The binder covers a surface of strands and loops on an MmcQ/YjbR family DNA-binding protein. Valine and leucine side chains from the strands form a nonpolar patch with a neighbouring phenylalanine, and beside it runs a loop bearing tyrosine, histidine, leucine, asparagine and lysine.

Target sequence: MDDGVVERFLEGLAGAGAGFPFGEGTRVWKVGGKVFALETERFGRPVVSVKALPENVVHVVAGVDGIAPGYHLNKKHWVTVDAGGIVEPGLVLELIEESHAIVVASLPRRLRLTLDGTATGSLNGDR

Starting minibinder, 63 residues: PPAELEAALKELLDLPPDVTPDEFEEATYEVFKSFGVFEGSDDDMIEAYGMALRIDKERLASR

The predicted pose of the binder on its target:
Amino acid sequence: MDDGVVERFLEGLAGAGAGFPFGEGTRVWKVGGKVFALETERFGRPVVSVKALPENVVHVVAGVDGIAPGYHLNKKHWVTVDAGGIVEPGLVLELIEESHAIVVASLPRRLRLTLDGTATGSLNGDR
Amino acid sequence: PPAELEAALKELLDLPPDVTPDEFEEATYEVFKSFGVFEGSDDDMIEAYGMALRIDKERLASR
């Protein structure tokens, strides 16, 4: 899958921002100050590491070629996903979106409502 | 403190040169566990991740 597709998808997620805290080789994506994705290379191949529910970690690692337990991460809660064409593109994006949702759900309610954007158009009652 | 974790990770540079990438990652993972990395915040884990990246790069460059 084209790295430009993954990057554009990440950029479109509510509140998503990226940086390079470890230098140019690893792009770190955060929402509400918390990391939800890390883009890097492993063995010359693009990979993205994302958070997942523990039961889904077990399921996708066992069932999908190109998905492994999180590289250098908590292997109960993170997976590393080949983004270079081995894993179906739709699944790569779905796992990224799920990670973003997991991390957003962990944020304080005030921040979550801010990320909901126009869906909280009744904000006049919250102020 | 992060300095003690980094020092422990640097000891992995002494592993034999024929260690596989998966074996190196497993050794790193065990160091993380012994320092309680996965019992802390995700922020602490991401800091440890960065240390592992630096040491892995150093290992590969030493060839």
């Amino acid at each position: 899958m084209d790295d430009g597709v993954v990057e554009r998808f990440l950029e479109g997620l509510a509140g998503a921002g990226a940086g390079f805290p470890f230098g140019e080789g690893t792009r770190v994506w955060k929402v509400g100050g918390k990391v939800f994705a890390l883009e890097t290379e492993r063995f010359g191949r693009p990979v993205v590491s994302v958070k997942a529910l523990p039961e889904n970690v077990v399921h996708v690692v066992a069932g999908v070629d190109g998905i492994a337990p999180g590289y250098h991460l908590n292997k109960k809660h993170w997976v590393t996903v080949d983004a270079g064409g081995i894993v179906e593109p739709g699944l790569v994006l779905e796992l990224i979106e799920e990670s973003h949702a997991i991390v957003v759900a962990s944020l304080p309610r005030r921040l979550r409502l801010t990320l909901d954007g126009t869906a909280t158009g009744s904000l006049n009652g919250d102020r | 403190p992060p300095a003690e974790l980094e020092a422990a990770l640097k000891e992995l540079l002494d592993l034999p040169p024929d260690v596989t990438p998966d074996e190196f990652e497993e050794a790193t993972y065990e160091v993380f566990k012994s320092f309680g990395v996965f019992e802390g915040s995700d922020d602490d884990m991401i800091e440890a991740y960065g240390m592992a990246l630096r040491i892995d790069k150093e290992r590969l460059a030493s060839r």

The binder meets this surface with its second and third helices and the loop between them. Every change below is to the binder, and the starting design is the first running best. Nothing here is measured in an experiment; the structures and all effects on binding are a model's predictions.

## Candidate 1

Would Phe32Glu with Ile46Ala strengthen the binder's grip on the target? No, the predicted grip is far weaker.

Phe32, in the binder's second helix, rests against the target's His72, while Ile46, in the third, covers the target's Phe22, Val35 and Leu38. Glutamate and alanine only graze those partners. New contacts from binder Thr28 to target His72 and from binder Tyr49 to target Tyr71 do not make up the difference. Lost nonpolar packing is the likely cause, though neither change is tested alone.

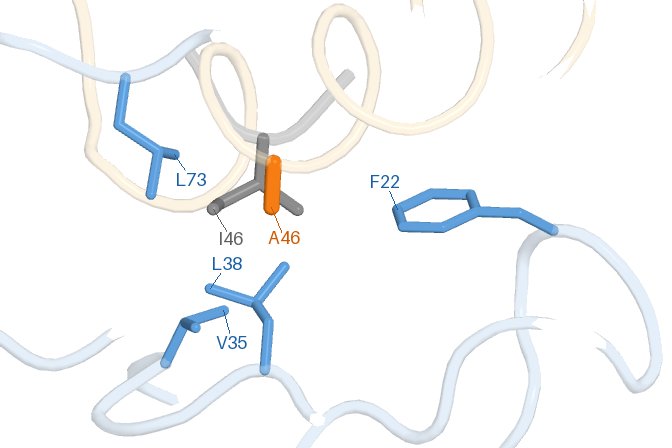
Ile46Ala beside the target's Phe22, Val35, Leu38 and Leu73, with the old side chain gray, the new one orange and target residues blue. Throughout, dashed lines are the polar contacts of just the one model drawn; the text goes by what most predictions agree on, which may be fewer bonds.

## Candidate 2

Phe38Ser: good idea or bad idea for binding? Bad idea; predicted binding drops sharply.

From the binder's loop, Phe38 lies against the target's Leu73 and Asn74. Serine makes a backbone hydrogen bond to Asn74 but gives up the packing against both. Its small polar side chain probably leaves uncovered a surface that the ring shields from water.

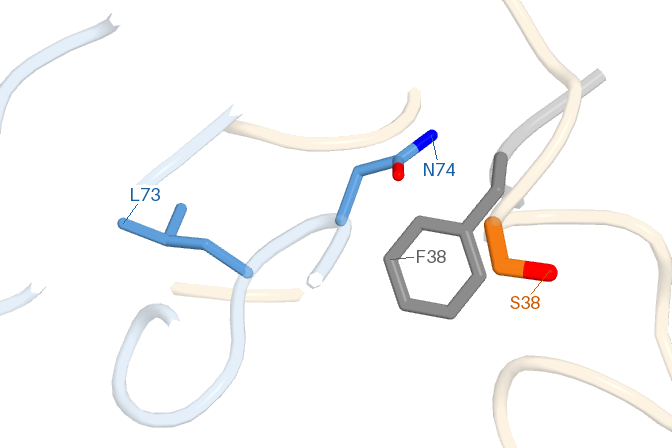
Phe38Ser beside the target's Leu73 and Asn74.

## Candidate 3

With Glu25Arg and Asp43Lys, does the binder become less sticky toward the target? Yes, it is predicted to be much less sticky.

Binder Glu25, in the second helix, forms a salt bridge with target Lys75 and a hydrogen bond to the backbone of target His72. Binder Asp43, in the third helix, pairs with target Lys34. The candidate cannot be placed reliably, so its contacts are unknown, but putting positive charges opposite both lysines plausibly turns attraction into repulsion.

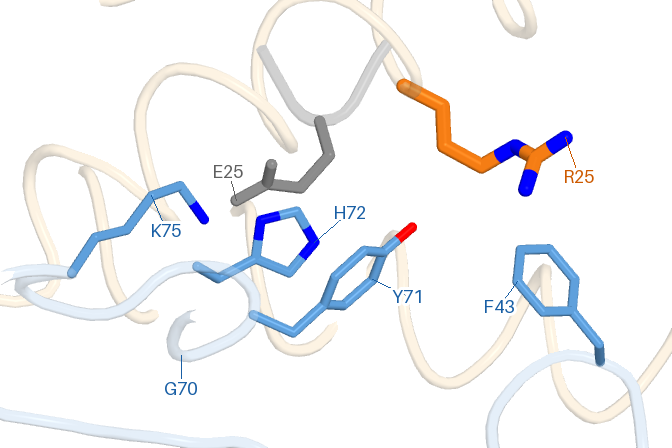
Glu25Arg, laid onto the earlier design's pose, near the target's Tyr71, His72 and Lys75.

## Candidate 4

Is Asp42Tyr with Ala52His expected to enhance or reduce affinity? It is expected to reduce it greatly.

Both positions lie in the binder's third helix, where Asp42 forms a salt bridge with target Lys51 and Ala52 sits against target His72. No dependable arrangement emerges for the new complex. Tyrosine removes a charge and histidine may crowd a space suited to a methyl group, so either or both could be responsible.

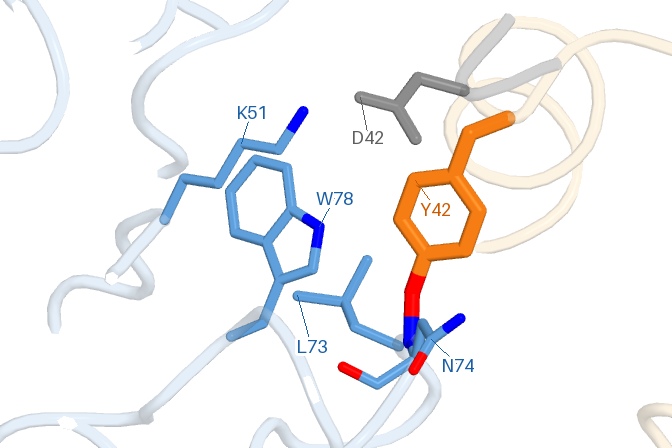
Asp42Tyr with the target's Lys51, Leu73, Asn74 and Trp78.

## Candidate 5

Would Phe38Ile bind the target better or worse than the running best? Worse, according to the prediction.

Isoleucine in the binder's loop keeps contact with target Asn74 and adds a backbone hydrogen bond to it, but loses the ring's contact with target Leu73. Being nonpolar is apparently not enough: the position seems to need the reach or flat shape of phenylalanine.

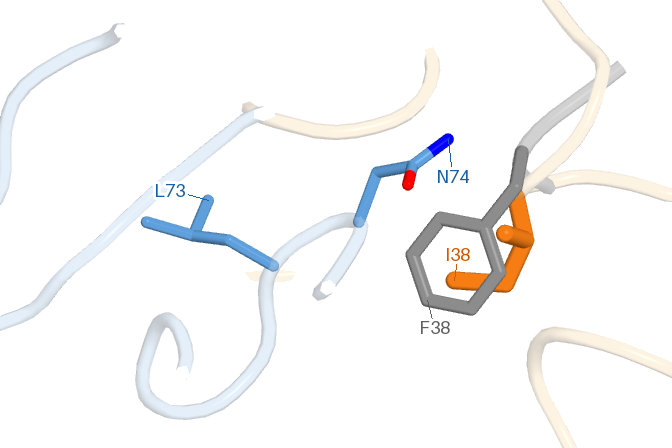
Phe38Ile next to the target's Leu73 and Asn74.

## Candidate 6

Is Ala52Ser a gain or a loss for binding? A loss, as modelled.

Serine touches target His72 from the third helix, as alanine does, while binder Ile46 loses its contact with target Leu38. The added hydroxyl gains no hydrogen bond to the target, so it may pay for shedding water and receive nothing in return.

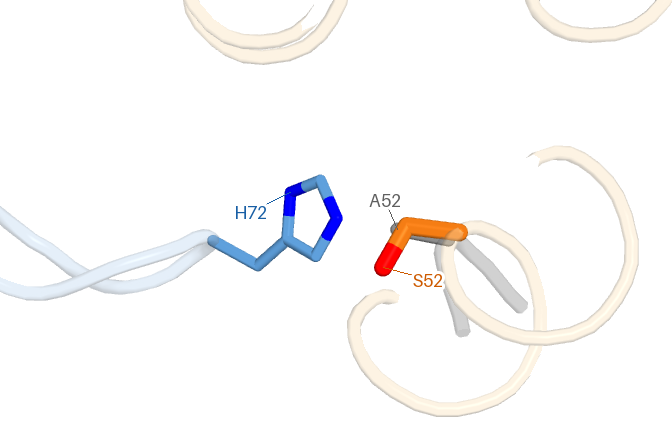
Ala52Ser beside the target's His72.

## Candidate 7

Would Ile46Leu strengthen the binder's hold on the target? Yes, it strengthens predicted binding and is carried forward in the new running best.

Leucine keeps the target's Phe22 and Val35 as partners and trades Leu38 for Val28. Binder Asp42 and Met45 now also settle against target Val35, with Asp42 hydrogen bonding to its backbone. In exchange, binder Asp22 and Asp42 lose their salt bridges to target Arg42 and Lys51, respectively, and binder Leu53 leaves target Thr26. Moving the side chain's branch one carbon outward seems to seat the third helix better on the strands.

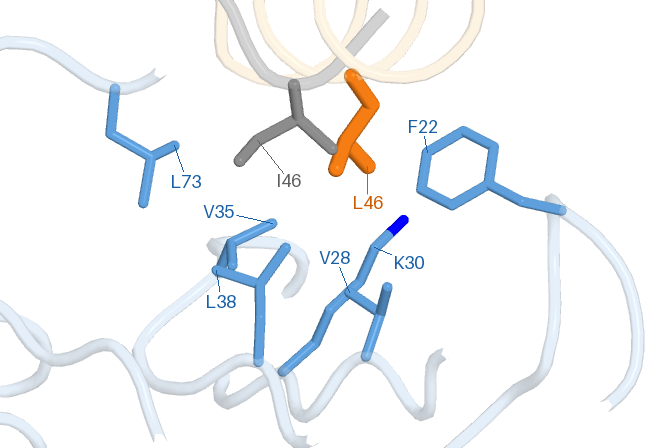
Ile46Leu among the target's Phe22, Val28, Val35 and Leu38.

## Candidate 8

Is Leu53Pro a good or a bad idea for binding? A bad one; computed binding falls steeply.

Binder Leu53 leans on target Phe22, whereas the proline version has no trustworthy position on the target. Proline lacks the backbone hydrogen that helps hold a helix together, so it probably distorts the third helix and the contacts along it.

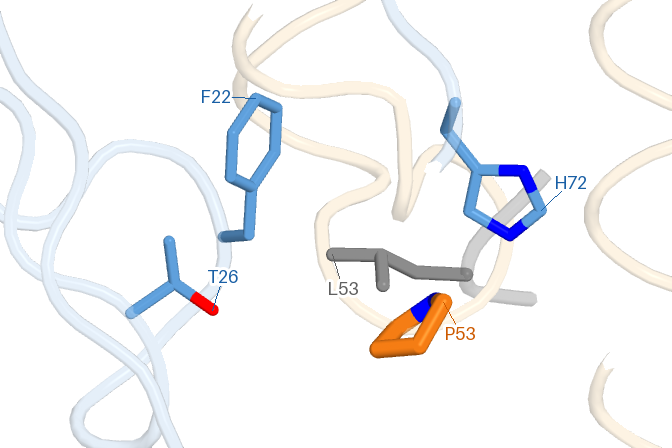
Leu53Pro, laid onto the earlier design's pose, near the target's Phe22, Thr26 and His72.

## Candidate 9

Does Tyr29Glu make the binder less sticky toward the target? Yes, far less sticky in the prediction.

Tyr29, in the binder's second helix, lies along target Lys75. The new glutamate forms a salt bridge with that lysine and hydrogen bonds to target His72, including its backbone. However, binder Glu25 loses its own salt bridge and backbone bond to the same residues. The two glutamates appear to compete for one site, and the tyrosine's packing is lost as well.

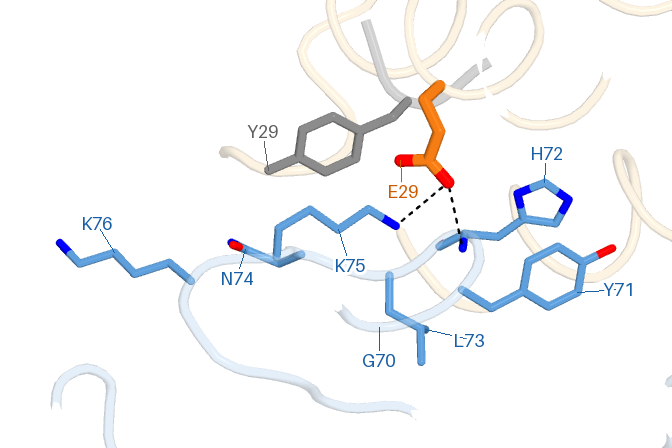
Tyr29Glu facing the target's loop from Gly70 to Lys76.

## Candidate 10

Should Leu53Val enhance affinity or reduce it? It is expected to reduce it.

The shorter valine loses leucine's contact with target Phe22 and only brushes the target's Thr26, Tyr71 and His72. Binder Met45 also parts from target Trp78. The likely cost is packing lost with no substitute, perhaps compounded by valine's lower preference for helices.

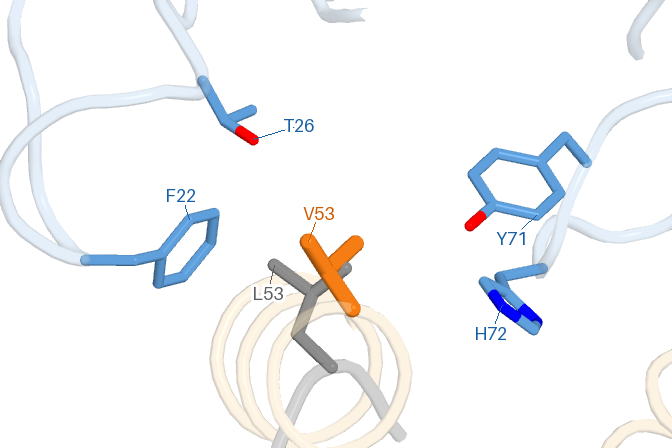
Leu53Val with the target's Phe22, Thr26, Tyr71 and His72.

## Candidate 11

Would Leu53Asn bind better or worse than the running best? Neither; predicted binding is about the same, and Leu53 stays.

Asparagine gives up target Phe22 but hydrogen bonds to target Arg42. Binder Asp56 gains a salt bridge to that arginine while losing its hydrogen bond to target Tyr71. The new polar contacts seem to offset the losses, a compensation that valine lacks.

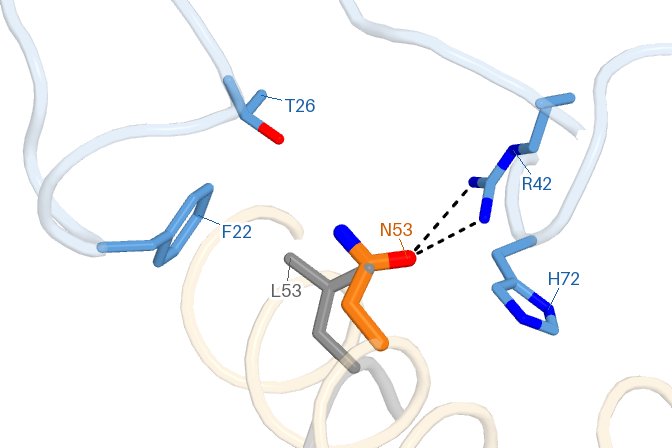
Leu53Asn with the target's Phe22, Thr26, Arg42 and His72.

## Candidate 12

Does Glu25Asp with Tyr49Pro amount to a gain or a loss for binding? A large predicted loss.

Binder Glu25 engages the target's Tyr71, His72 and Lys75, and binder Tyr49 spans the target's Phe22, Leu38, His72 and Leu73. The candidate's placement is too uncertain to give contacts. Aspartate may be too short for the glutamate's bonds, while proline removes a broad ring and may bend the third helix; their shares cannot be separated.

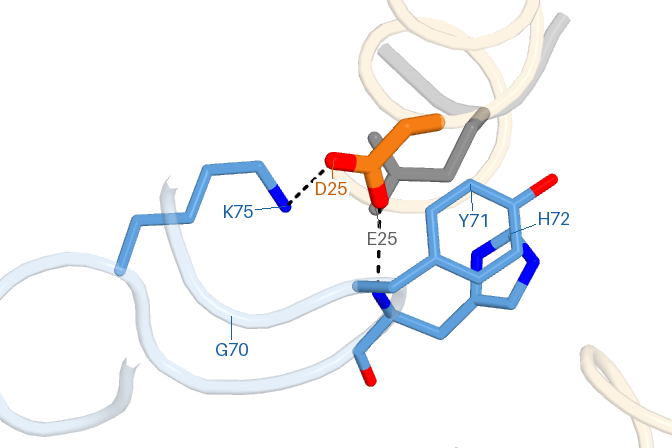
Glu25Asp near the target's Gly70, Tyr71, His72 and Lys75.

## Candidate 13

Would Asp18Ser with Pro21Glu tighten the binder's grip? Yes, the modelled grip tightens, and both changes join Ile46Leu in the running best.

Binder position 18, in a loop, has no lasting contact with the target before or after. Position 21, in the second helix, rests on target Phe43 as either proline or glutamate, and binder Glu25 loses its packing against target His72. These contacts do not explain the gain, and neither change can be credited alone.

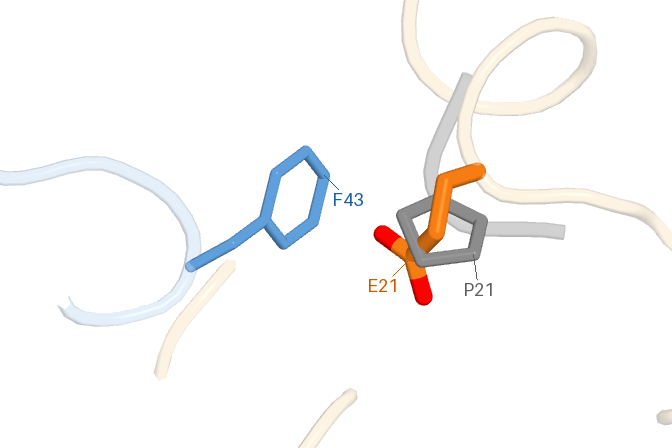
Pro21Glu beside the target's Phe43.

## Candidate 14

Phe38Pro with Asp42Val: good idea or bad? Bad; predicted binding drops a long way.

Proline in the binder's loop touches target Asn74 and makes a backbone hydrogen bond to it, but misses target Leu73. Valine cannot make aspartate's hydrogen bond to the backbone of target Val35 and hardly meets that residue. Binder Leu46 also slips off target Val28. The loop and third helix both seem to loosen, though either change could dominate.

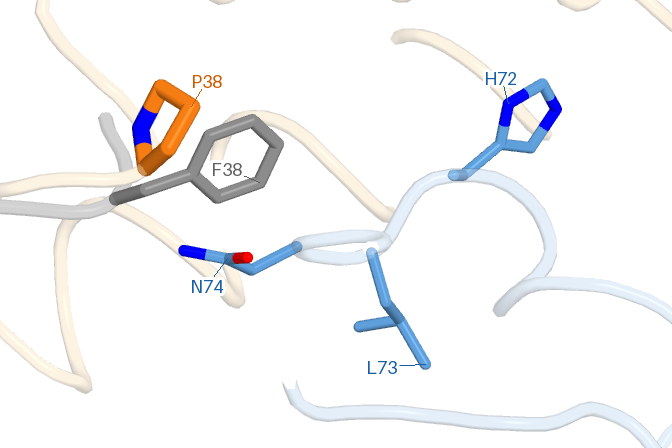
Phe38Pro near the target's His72, Leu73 and Asn74.

## Candidate 15

With Phe38Asp, does the binder become less sticky? Yes, it is computed to be less sticky.

Aspartate stays against target Asn74 but, like every other replacement at this loop position, loses target Leu73. Binder Tyr29 picks up a contact with that leucine, which may soften the loss without replacing the phenylalanine ring.

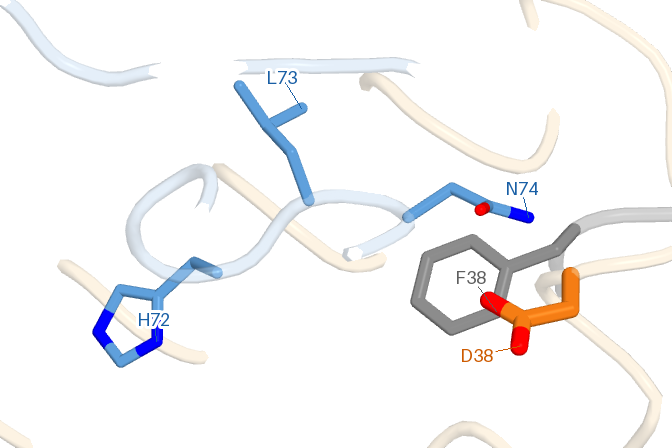
Phe38Asp with the target's His72, Leu73 and Asn74.

## Candidate 16

Is Glu25Gln with Phe38Pro expected to raise or lower affinity? It is expected to lower it greatly.

Glutamine still touches target Tyr71, but the salt bridge to target Lys75 and the hydrogen bond to the backbone of target His72 disappear. Since it is close to glutamate in size, those bonds probably depend on the charge. Proline again contacts target Asn74 without reaching Leu73, so the outcome cannot be assigned to the missing charge alone.

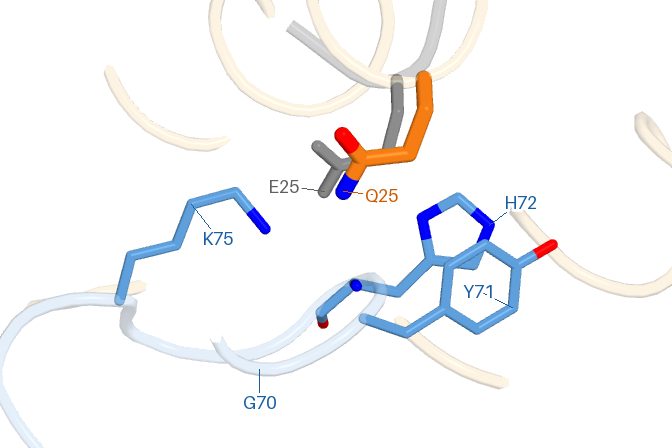
Glu25Gln beside the target's Gly70, Tyr71, His72 and Lys75.

## Candidate 17

Would Thr28Ile bind better or worse than the running best? Better, by prediction, and the change is carried forward.

Threonine in the binder's second helix rests against target His72, while isoleucine only skims it. The new contacts belong to binder Glu25, a helical turn away, which gains a hydrogen bond to His72 and fits against both it and target Lys75. The benefit therefore looks indirect: isoleucine suits helices better than threonine and may help position the glutamate.

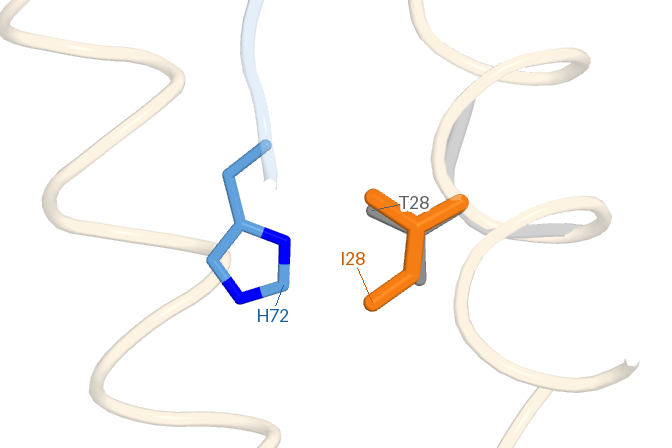
Thr28Ile next to the target's His72.

## Candidate 18

Would Asp56Arg count as a gain or a loss for binding? A heavy loss, as modelled.

Asp56, in the binder's third helix, hydrogen bonds to the target's Tyr71 and His72. Arginine keeps a bond to the tyrosine and lies against it, but loses the histidine. A short hydrogen bond acceptor appears to suit this spot better than a long, positively charged donor.

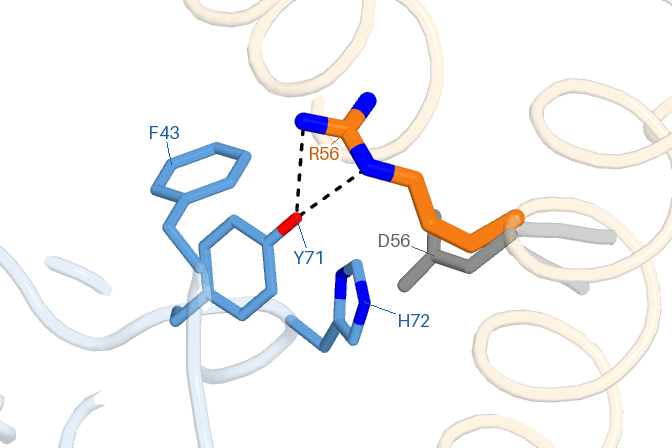
Asp56Arg with the target's Phe43, Tyr71 and His72.

## Candidate 19

Would Asp42Tyr with Leu53Lys strengthen the binder's grip? No, the predicted grip weakens.

Tyrosine lies against the target's Lys34 and Val35 and hydrogen bonds to its Lys51, but forfeits aspartate's bond to the Val35 backbone. The new lysine exchanges leucine's contact with target Phe22 for hydrogen bonds to target Thr26 and Thr40. Together, the third helix's new contacts seem worth less than those they replace, though which change costs more is unresolved.

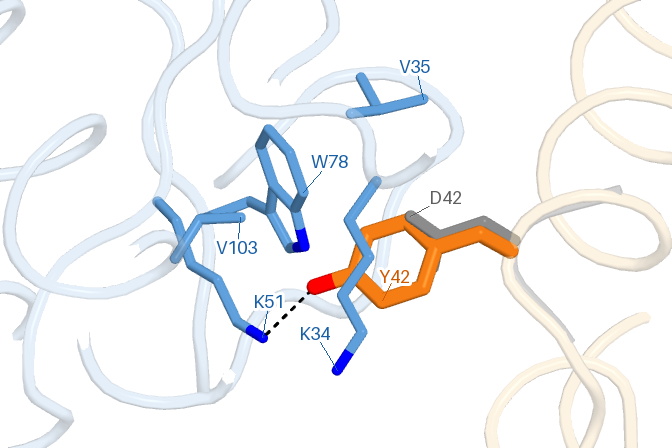
Asp42Tyr among the target's Lys34, Val35, Lys51 and Trp78.

## The resulting design

The overall best is candidate 17, which carries Asp18Ser, Pro21Glu, Thr28Ile and Ile46Leu. It is predicted to bind far better than the starting design, and its interface is modelled with confidence.

Final sequence: PPAELEAALKELLDLPPSVTEDEFEEAIYEVFKSFGVFEGSDDDMLEAYGMALRIDKERLASR

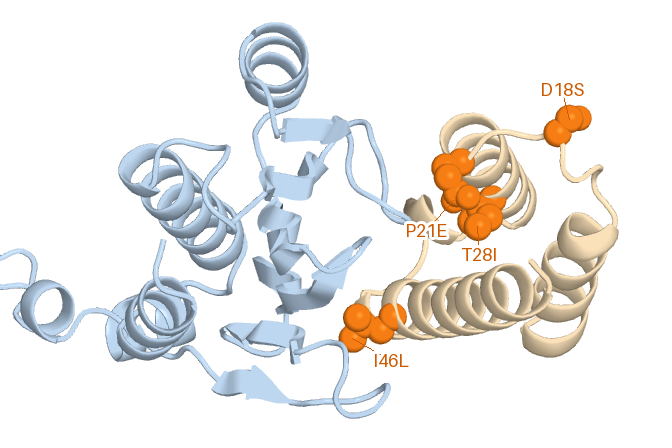
The whole final complex, with the target pale blue, the binder pale orange and the side chains that differ from the start as orange spheres.

## What this target wants

The predictions favor a binder that surrounds the target's loop from Tyr71 to Lys75. Glutamate at binder position 25 pairs with target Lys75 and bonds to His72, while aspartate at 56 bonds to target Tyr71 and His72. Binder Tyr29 lies along the lysine, and a small alanine at 52 fits against the histidine. Phenylalanine at 38 reaches target Leu73 as none of its replacements does. Binder Phe32 and Tyr49 add aromatic packing, though each is changed only alongside another residue.

Over the target's Phe22, Val28 and Val35, the predictions favor leucine at binder position 46, supported by Asp42 and the untested Met45. Binder position 53 accepts either leucine against target Phe22 or asparagine with a polar partner. Isoleucine at 28 is favored, as is serine at 18 together with glutamate at 21, although these add no direct contacts.

The predictions argue against proline within the third helix, positive charges in place of the acidic interface residues, a second glutamate competing for target Lys75, and trimming nonpolar side chains without replacing their contacts.